# Shaping a minibinder for a cyanobacterial peptidase A2 domain

A lone tryptophan sits on a strand of the target, a peptidase A2 domain-containing protein from Cyanobacteriota, at a site formed by strands and loops. Its partner here is a helical minibinder of 67 residues. Nothing is assayed: all structures and effects on binding are a model's predictions.

Target sequence: MQATVGAIESGDFVRLRLLVDTGASFTILPIQVLKDLGYDIHNPLRRQEIFTGQGRIYAPVVRTSWFNCVGQLIENFEIIAHDIPSPLRLDGLLGMDFLCPFRAVISVSSAEIRYQRR

Starting binder: MSKKEKIALLFEQAGENERIFRFVMERAQRDYGDSEKAEKKKREAEERFIRQMKSLGEDLIRVLNSN

Predicted starting complex, target first:
């Protein structure tokens, strides 16, 4: 799934490939990507407990200027800064914190996401 | 990825570039009104959009010319 994230102050943004993961509570992006966009991961909004293949960790949360995926652009979207293994050239995870509020429709057979407004 | 699929992806990216451009332009006006800061942000957004669309056009030409 393709997404875009805006830089903290500039009109810059990056395009990312995310794994849609309905088992993930949170959207997770790579540390270096967020740092390059100007976000200060050393002074996070908070630290969030997440579960990894290596156990529980606490990862920094940043409030992004904007985040866009599936035609939905959200200002001040909170994102966990954490590096995940990328054996499939994926940059991060798209979690239920994004998918649930937009009533996303997920097709298992086609790996398709359609969203439905109220 | 087939040639047809590559072309379709480029057109999707063009639409996304335009939507983000319009959002950034609207936010600059909303947040800063008729100000020098708003004009600077609008010019930066315009320059980025033009650069992105030129790059996308180059990608399209490469796909169209591939064997």
């Amino acid at each position: 799934m393709q997404a875009t994230v805006g830089a903290i102050e500039s009109g810059d943004f990056v395009r990312l490939r995310l794994l849609v993961d309905t088992g993930a509570s949170f959207t997770i992006l790579p540390i270096q990507v967020l740092k390059d966009l100007g976000y200060d991961i050393h002074n996070p909004l908070r630290r969030q407990e997440i579960f990894t293949g290596q156990g529980r960790i606490y990862a920094p949360v940043v409030r992004t200027s904007w985040f866009n995926c599936v035609g939905q652009l959200i200002e001040n979207f909170e994102i966990i800064a954490h590096d995940i293994p990328s054996p499939l050239r994926l940059d991060g995870l798209l979690g239920m914190d994004f998918l649930c509020p937009f009533r996303a429709v997920i097709s298992v057979s086609s790996a398709e996401i359609r969203y439905q407004r109220r | 990825m087939s040639k047809k699929e590559k072309i379709a992806l480029l057109f999707e990216q063009a639409g996304e570039n335009e939507r983000i451009f319009r959002f950034v332009m609207e936010r600059a006006q909303r947040d800063y009104g008729d100000s020098e800061k708003a004009e600077k942000k609008k010019r930066e957004a315009e320059e980025r959009f033009i650069r992105q669309m030129k790059s996308l056009g180059e990608d399209l030409i490469r796909v169209l010319n591939s064997n």

## N17F/F23V

Problem: How would binding shift if the binder took on N17F/F23V?

Solution: It would likely weaken. Binder helix 1 gains an aromatic ring at position 17 and loses one at 23. Neither the start nor this mutant is placed reliably on the target, so contacts cannot explain the decline.

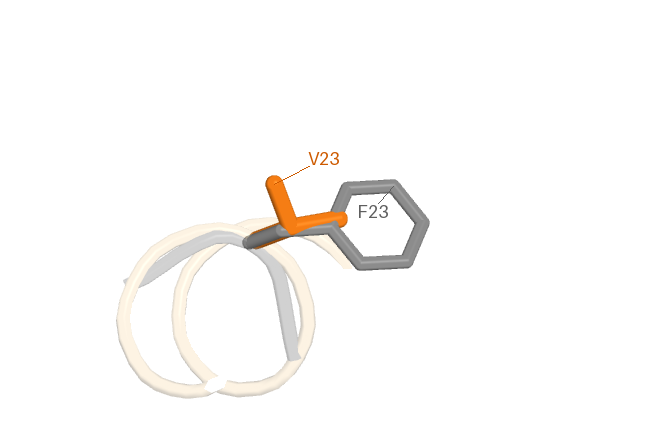
F23V, old binder overlaid on the new pose, with the old side chain gray, the new orange and no target residue (blue elsewhere) near enough to draw. These views use one predicted model apiece and draw its polar contacts as dashes; a bond that most other predictions lack is treated as absent in the text.

## I20W/R30F

Problem: Can I order I20W/R30F without worrying about losing binding?

Solution: No, predicted binding drops. Both mutations put bulky rings on binder helix 1, and one removes a positive charge. The docking remains uncertain, and neither can be blamed separately.

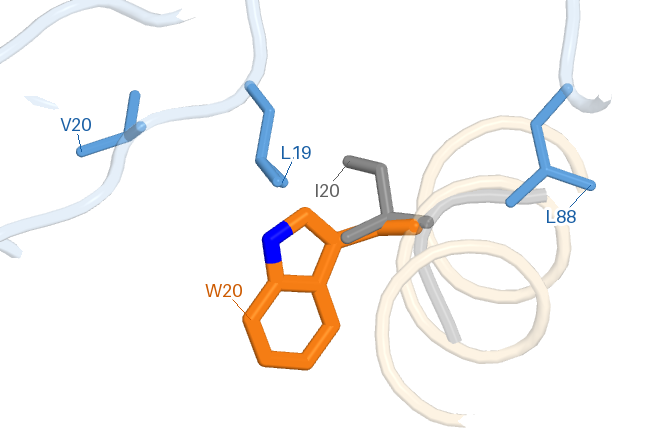
I20W, old binder overlaid on the new pose, with target Leu19, Val20 and Leu88.

## E16F/F23I

Problem: Does E16F/F23I bind less or more avidly than the best design so far?

Solution: Less avidly, the model predicts. Binder helix 1 trades an acid for a ring, and a ring for a branched aliphatic chain, again without a trustworthy interface to interpret.

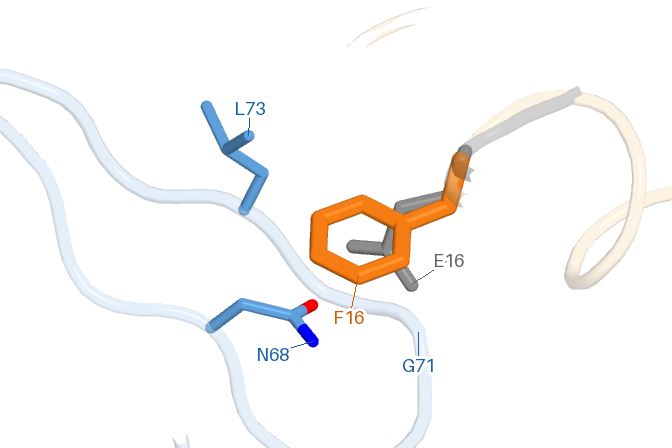
E16F, old binder overlaid on the new pose, with target Asn68, Gly71 and Leu73.

## E16T/F23M

Problem: After E16T/F23M, does binding go down?

Solution: Yes, it is expected to go down. The same binder positions now carry a small polar threonine and a flexible methionine. Where they meet the target is unresolved.

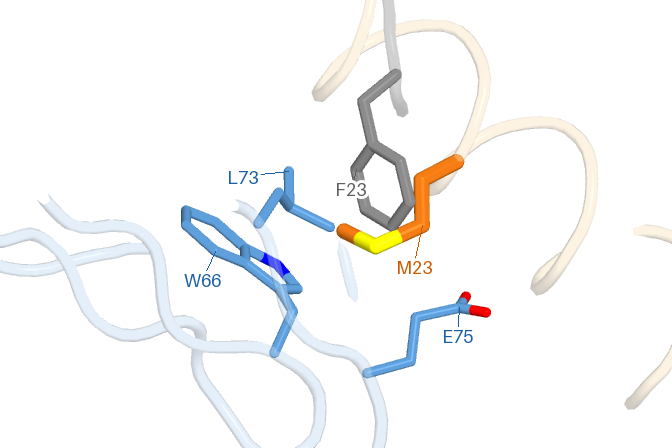
F23M with target Trp66, Leu73 and Glu75.

## F23Y/R27Q/R30M

Problem: Where does F23Y/R27Q/R30M land relative to the best design so far?

Solution: Below it, by prediction. Binder helix 1 gains a hydroxyl on its ring at 23 and sheds two positive charges. With no dependable placement, the cause stays open.

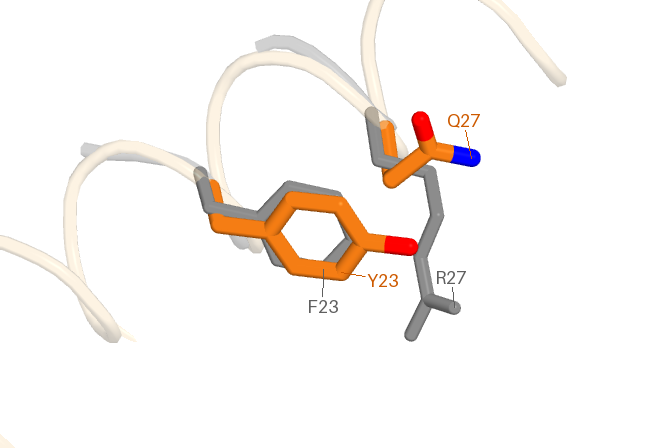
F23Y/R27Q, old binder overlaid on the new pose, with no target residue within drawing distance.

## L9D

Problem: What is the binding outcome of L9D?

Solution: No meaningful shift is predicted. An acid replaces a hydrophobic side chain early in binder helix 1, and the docking is still unsettled. The mutation is not kept.

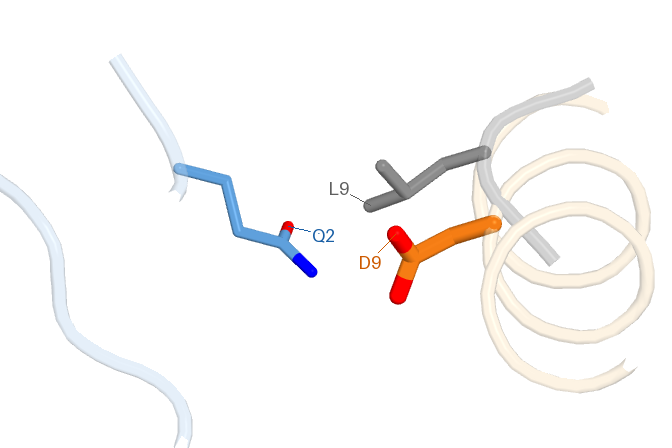
L9D with target Gln2.

## F23G

Problem: How would binding shift with F23G?

Solution: It would probably weaken. Here the loss of binder Phe23 stands alone. Glycine removes hydrophobic surface and tends to loosen helices; either might matter, though no reliable contacts confirm it.

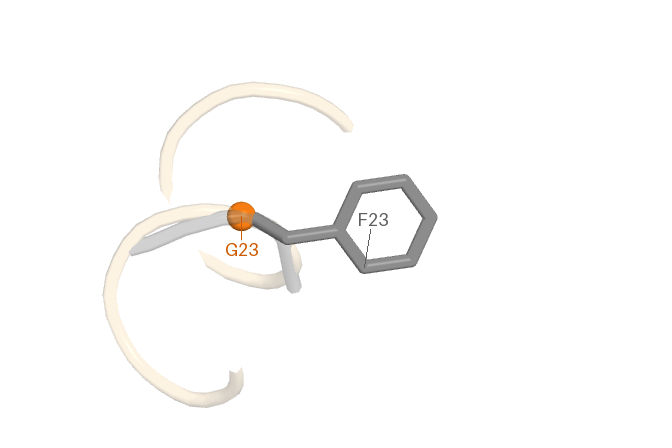
F23G, old binder overlaid on the new pose, with no target residue close enough to show.

## R27F/R30K/K41H

Problem: Can I order R27F/R30K/K41H without risking binding?

Solution: No, modelled binding falls. Two arginines in binder helix 1 become phenylalanine and lysine, and a helix 2 lysine becomes histidine. The complex is too uncertain to supply a reason, and the start remains the best design so far.

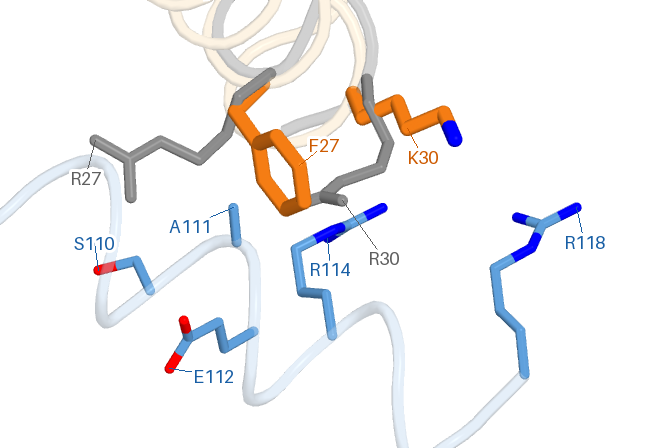
R27F/R30K, old binder overlaid on the new pose, with target Ser110, Ala111, Glu112, Arg114 and Arg118.

## R19I/V24Y

Problem: Is R19I/V24Y a less or more avid binder than the best design so far?

Solution: Far more avid, by prediction, and the binder now has a credible position on the target. On helix 1, its Tyr24 rests against target Gly11 and Trp66, hydrogen bonding to the glycine's backbone and to the tryptophan. Binder Ile19 only grazes target Asn68, Gly71 and Leu73.

Tyrosine offers reach and a hydroxyl that valine lacks, while isoleucine may suit the neighborhood of target Leu73 better than a charged arginine. Their contributions cannot be separated here, and both carry forward.

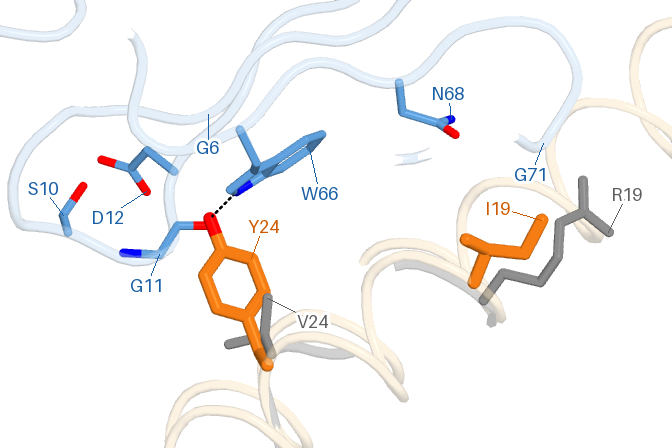
R19I/V24Y with target Gly6, Ser10, Gly11, Asp12, Trp66, Asn68 and Gly71.

## L9D added to R19I/V24Y

Problem: When L9D is made in this background, does binding go down?

Solution: No, predicted binding goes up instead. Binder Leu9 merely brushes target Gln2, whereas Asp9 forms a salt bridge with target Arg15. Binder Glu12 also pairs with that arginine, and Glu16 lies against it. This acidic cluster apparently outweighs the lost hydrogen bonds from binder Asn17 to target Arg15 and from binder Tyr24 to the target Gly11 backbone.

Asp9 is kept. Its earlier neutrality suggests that a charge pays off only once the binder is held opposite a partner.

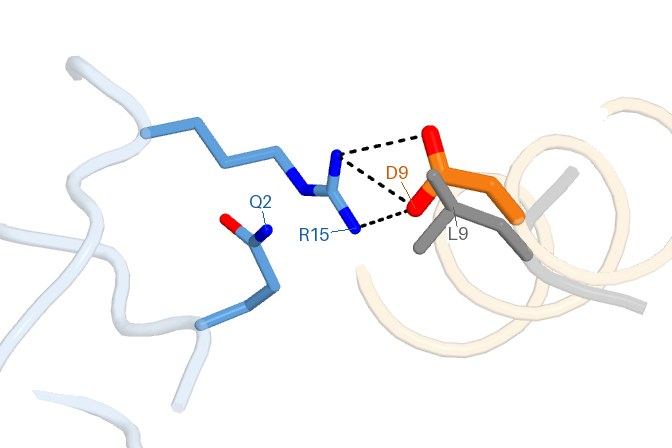
L9D with target Gln2 and Arg15.

## R48P

Problem: Where does R48P land relative to the best design so far?

Solution: Far below it in predicted binding. Arg48, on binder helix 2, touches target Gly11 and hydrogen bonds to its backbone; proline makes no lasting contact. Binder Glu12 and Glu16 also let go of target Arg15. Proline lacks the backbone NH that helices rely on, so distortion may explain the wider damage.

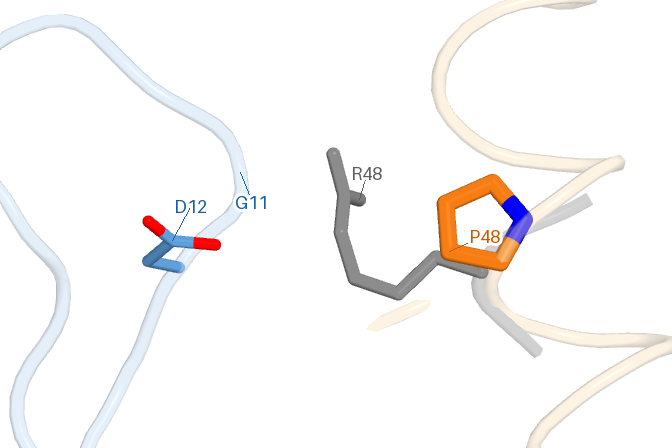
R48P with target Gly11 and Asp12.

## D9E

Problem: What does D9E do to binding?

Solution: A reduction is predicted. Longer by one methylene, binder Glu9 pairs with target Arg17 instead of Arg15. Binder Asn17 regains its hydrogen bond to target Arg15, but binder Glu12 and Glu16 lose their contacts there. The shorter aspartate seems to keep the acids gathered around one arginine, and it stays.

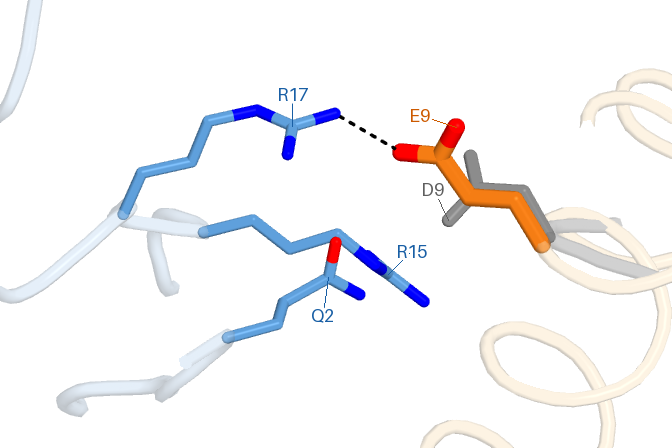
D9E with target Gln2, Arg15 and Arg17.

## I20T/R27Y

Problem: How would binding shift if the binder took on I20T/R27Y?

Solution: It is predicted to weaken sharply. Before mutation, binder Ile20 nestles against target Thr4, Phe13 and Trp66, and binder Arg27 hydrogen bonds to target Ser65. Afterward, the binder cannot be placed with confidence. A smaller, polar threonine plausibly covers those aromatic rings poorly, but the tyrosine farther along helix 1 may also be responsible.

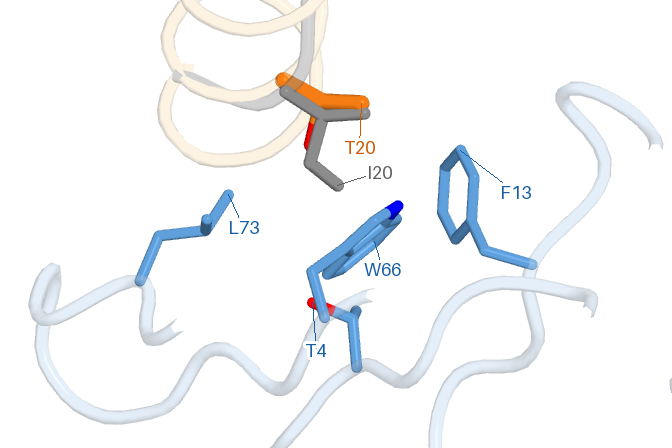
I20T, mutant overlaid on the earlier design's pose, with target Thr4, Phe13, Trp66 and Leu73.

## Y24F

Problem: After Y24F, does binding go down?

Solution: Yes, computed binding falls steeply. Binder Phe24 still lies against target Gly11 and Trp66, but cannot hydrogen bond to the tryptophan. Binder Glu12 and Glu16 also lose target Arg15. Since only a hydroxyl is removed, its hydrogen bond probably helps align helix 1 in a way that ring packing alone cannot.

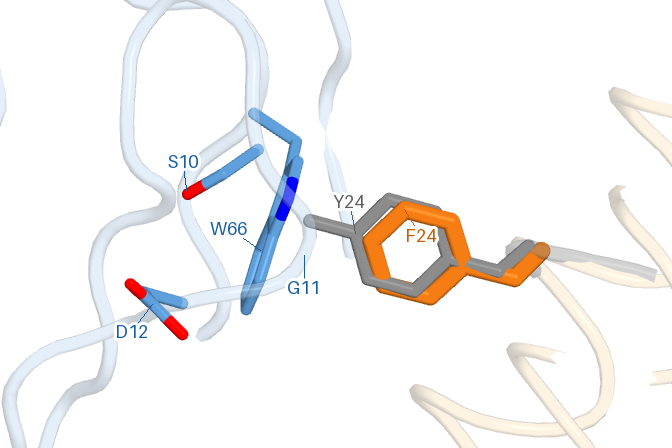
Y24F with target Ser10, Gly11, Asp12 and Trp66.

## N17L/D34N/Q52R

Problem: Does N17L/D34N/Q52R bind less or more avidly than the best design so far?

Solution: More avidly, the model predicts. Binder Leu17 settles against target Phe13, which Asn17 hardly reaches. On binder helix 2, Arg52 preserves the glutamine's contact with that ring while adding a salt bridge to target Asp12 and a hydrogen bond to the Gly11 backbone. Binder loop position 34 has no persistent target contact in either form.

Elsewhere, binder Ile19 gains packing against target Gly71, binder Tyr24 bonds to the target Ser10 backbone, and binder Arg48 loses its bond to target Gly11. Better hydrophobic cover and charge pairing could explain the gain, though no mutation is tested alone. All three carry forward.

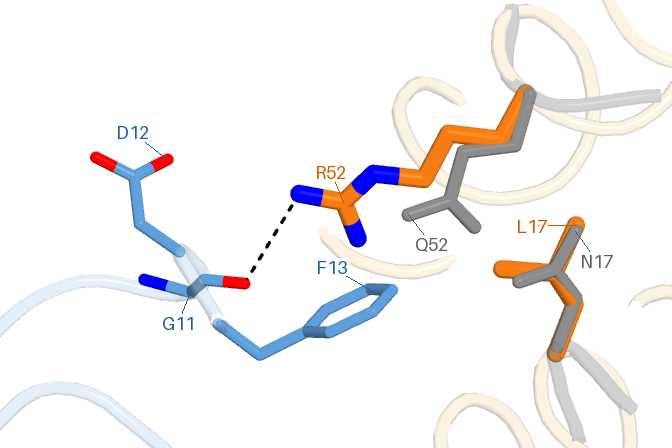
N17L/Q52R with target Gly11, Asp12 and Phe13.

## I19Q

Problem: Does I19Q send binding down?

Solution: Yes, it is expected to drop. Binder Ile19 leans on target Gly71 and Leu73. Glutamine keeps the Gly71 contact and hydrogen bonds to its backbone and to target Asn68, but gives up Leu73. Binder Arg27 gains a salt bridge to target Glu75 and binder Arg48 regains its backbone bond, while binder Tyr24 and Arg52 lose theirs.

New hydrogen bonds must repay the cost of stripping water from polar groups, and these may not make up for the contacts lost. Ile19 stays.

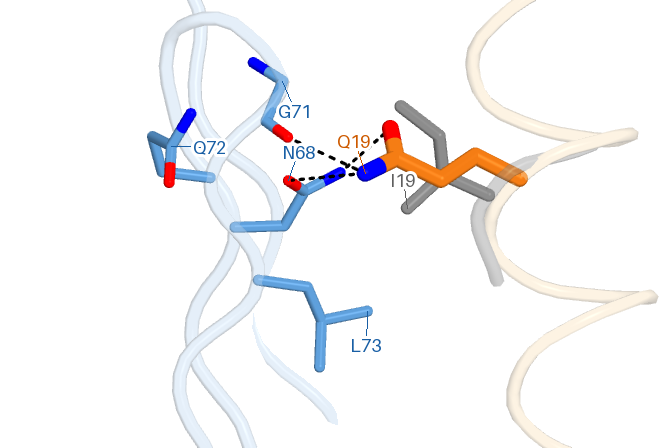
I19Q with target Asn68, Gly71, Gln72 and Leu73.

## L9D/N17L/R19I/V24Y/D34N/Q52R

This combination is the best design overall, with a confidently modelled interface and far better predicted binding than the start.

Final sequence: MSKKEKIADLFEQAGELEIIFRFYMERAQRDYGNSEKAEKKKREAEERFIRRMKSLGEDLIRVLNSN

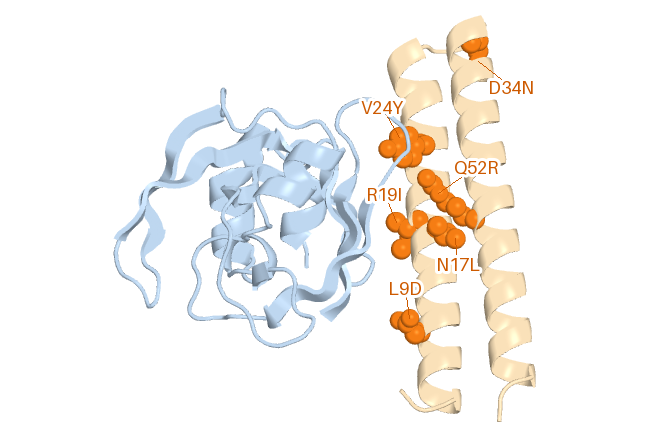
The whole final complex, target pale blue and binder pale orange, with side chains that differ from the start as orange spheres.

## What this target wants

The predictions favor a hydrophobic stripe on binder helix 1: Leu17 and Ile20 over target Phe13, Ile20 and Phe23 against target Trp66, and Ile19 and Phe23 beside target Leu73. At binder position 24 they favor tyrosine, whose ring and hydroxyl both engage target Trp66.

Complementary charges surround this core. Binder Asp9, Glu12 and Glu16 gather around target Arg15, while binder Arg30 pairs with target Glu75 and binder Arg27 hydrogen bonds to target Ser65. From helix 2, binder Arg48 and Arg52 meet the target loop containing Gly11 and Asp12.

In the binder, the predictions disfavor removing the hydroxyl at 24, lengthening the acid at 9, and placing glutamine at 19, glycine at 23 or proline at 48. A polar residue at 20 is also suspect, although it is tested only alongside another mutation.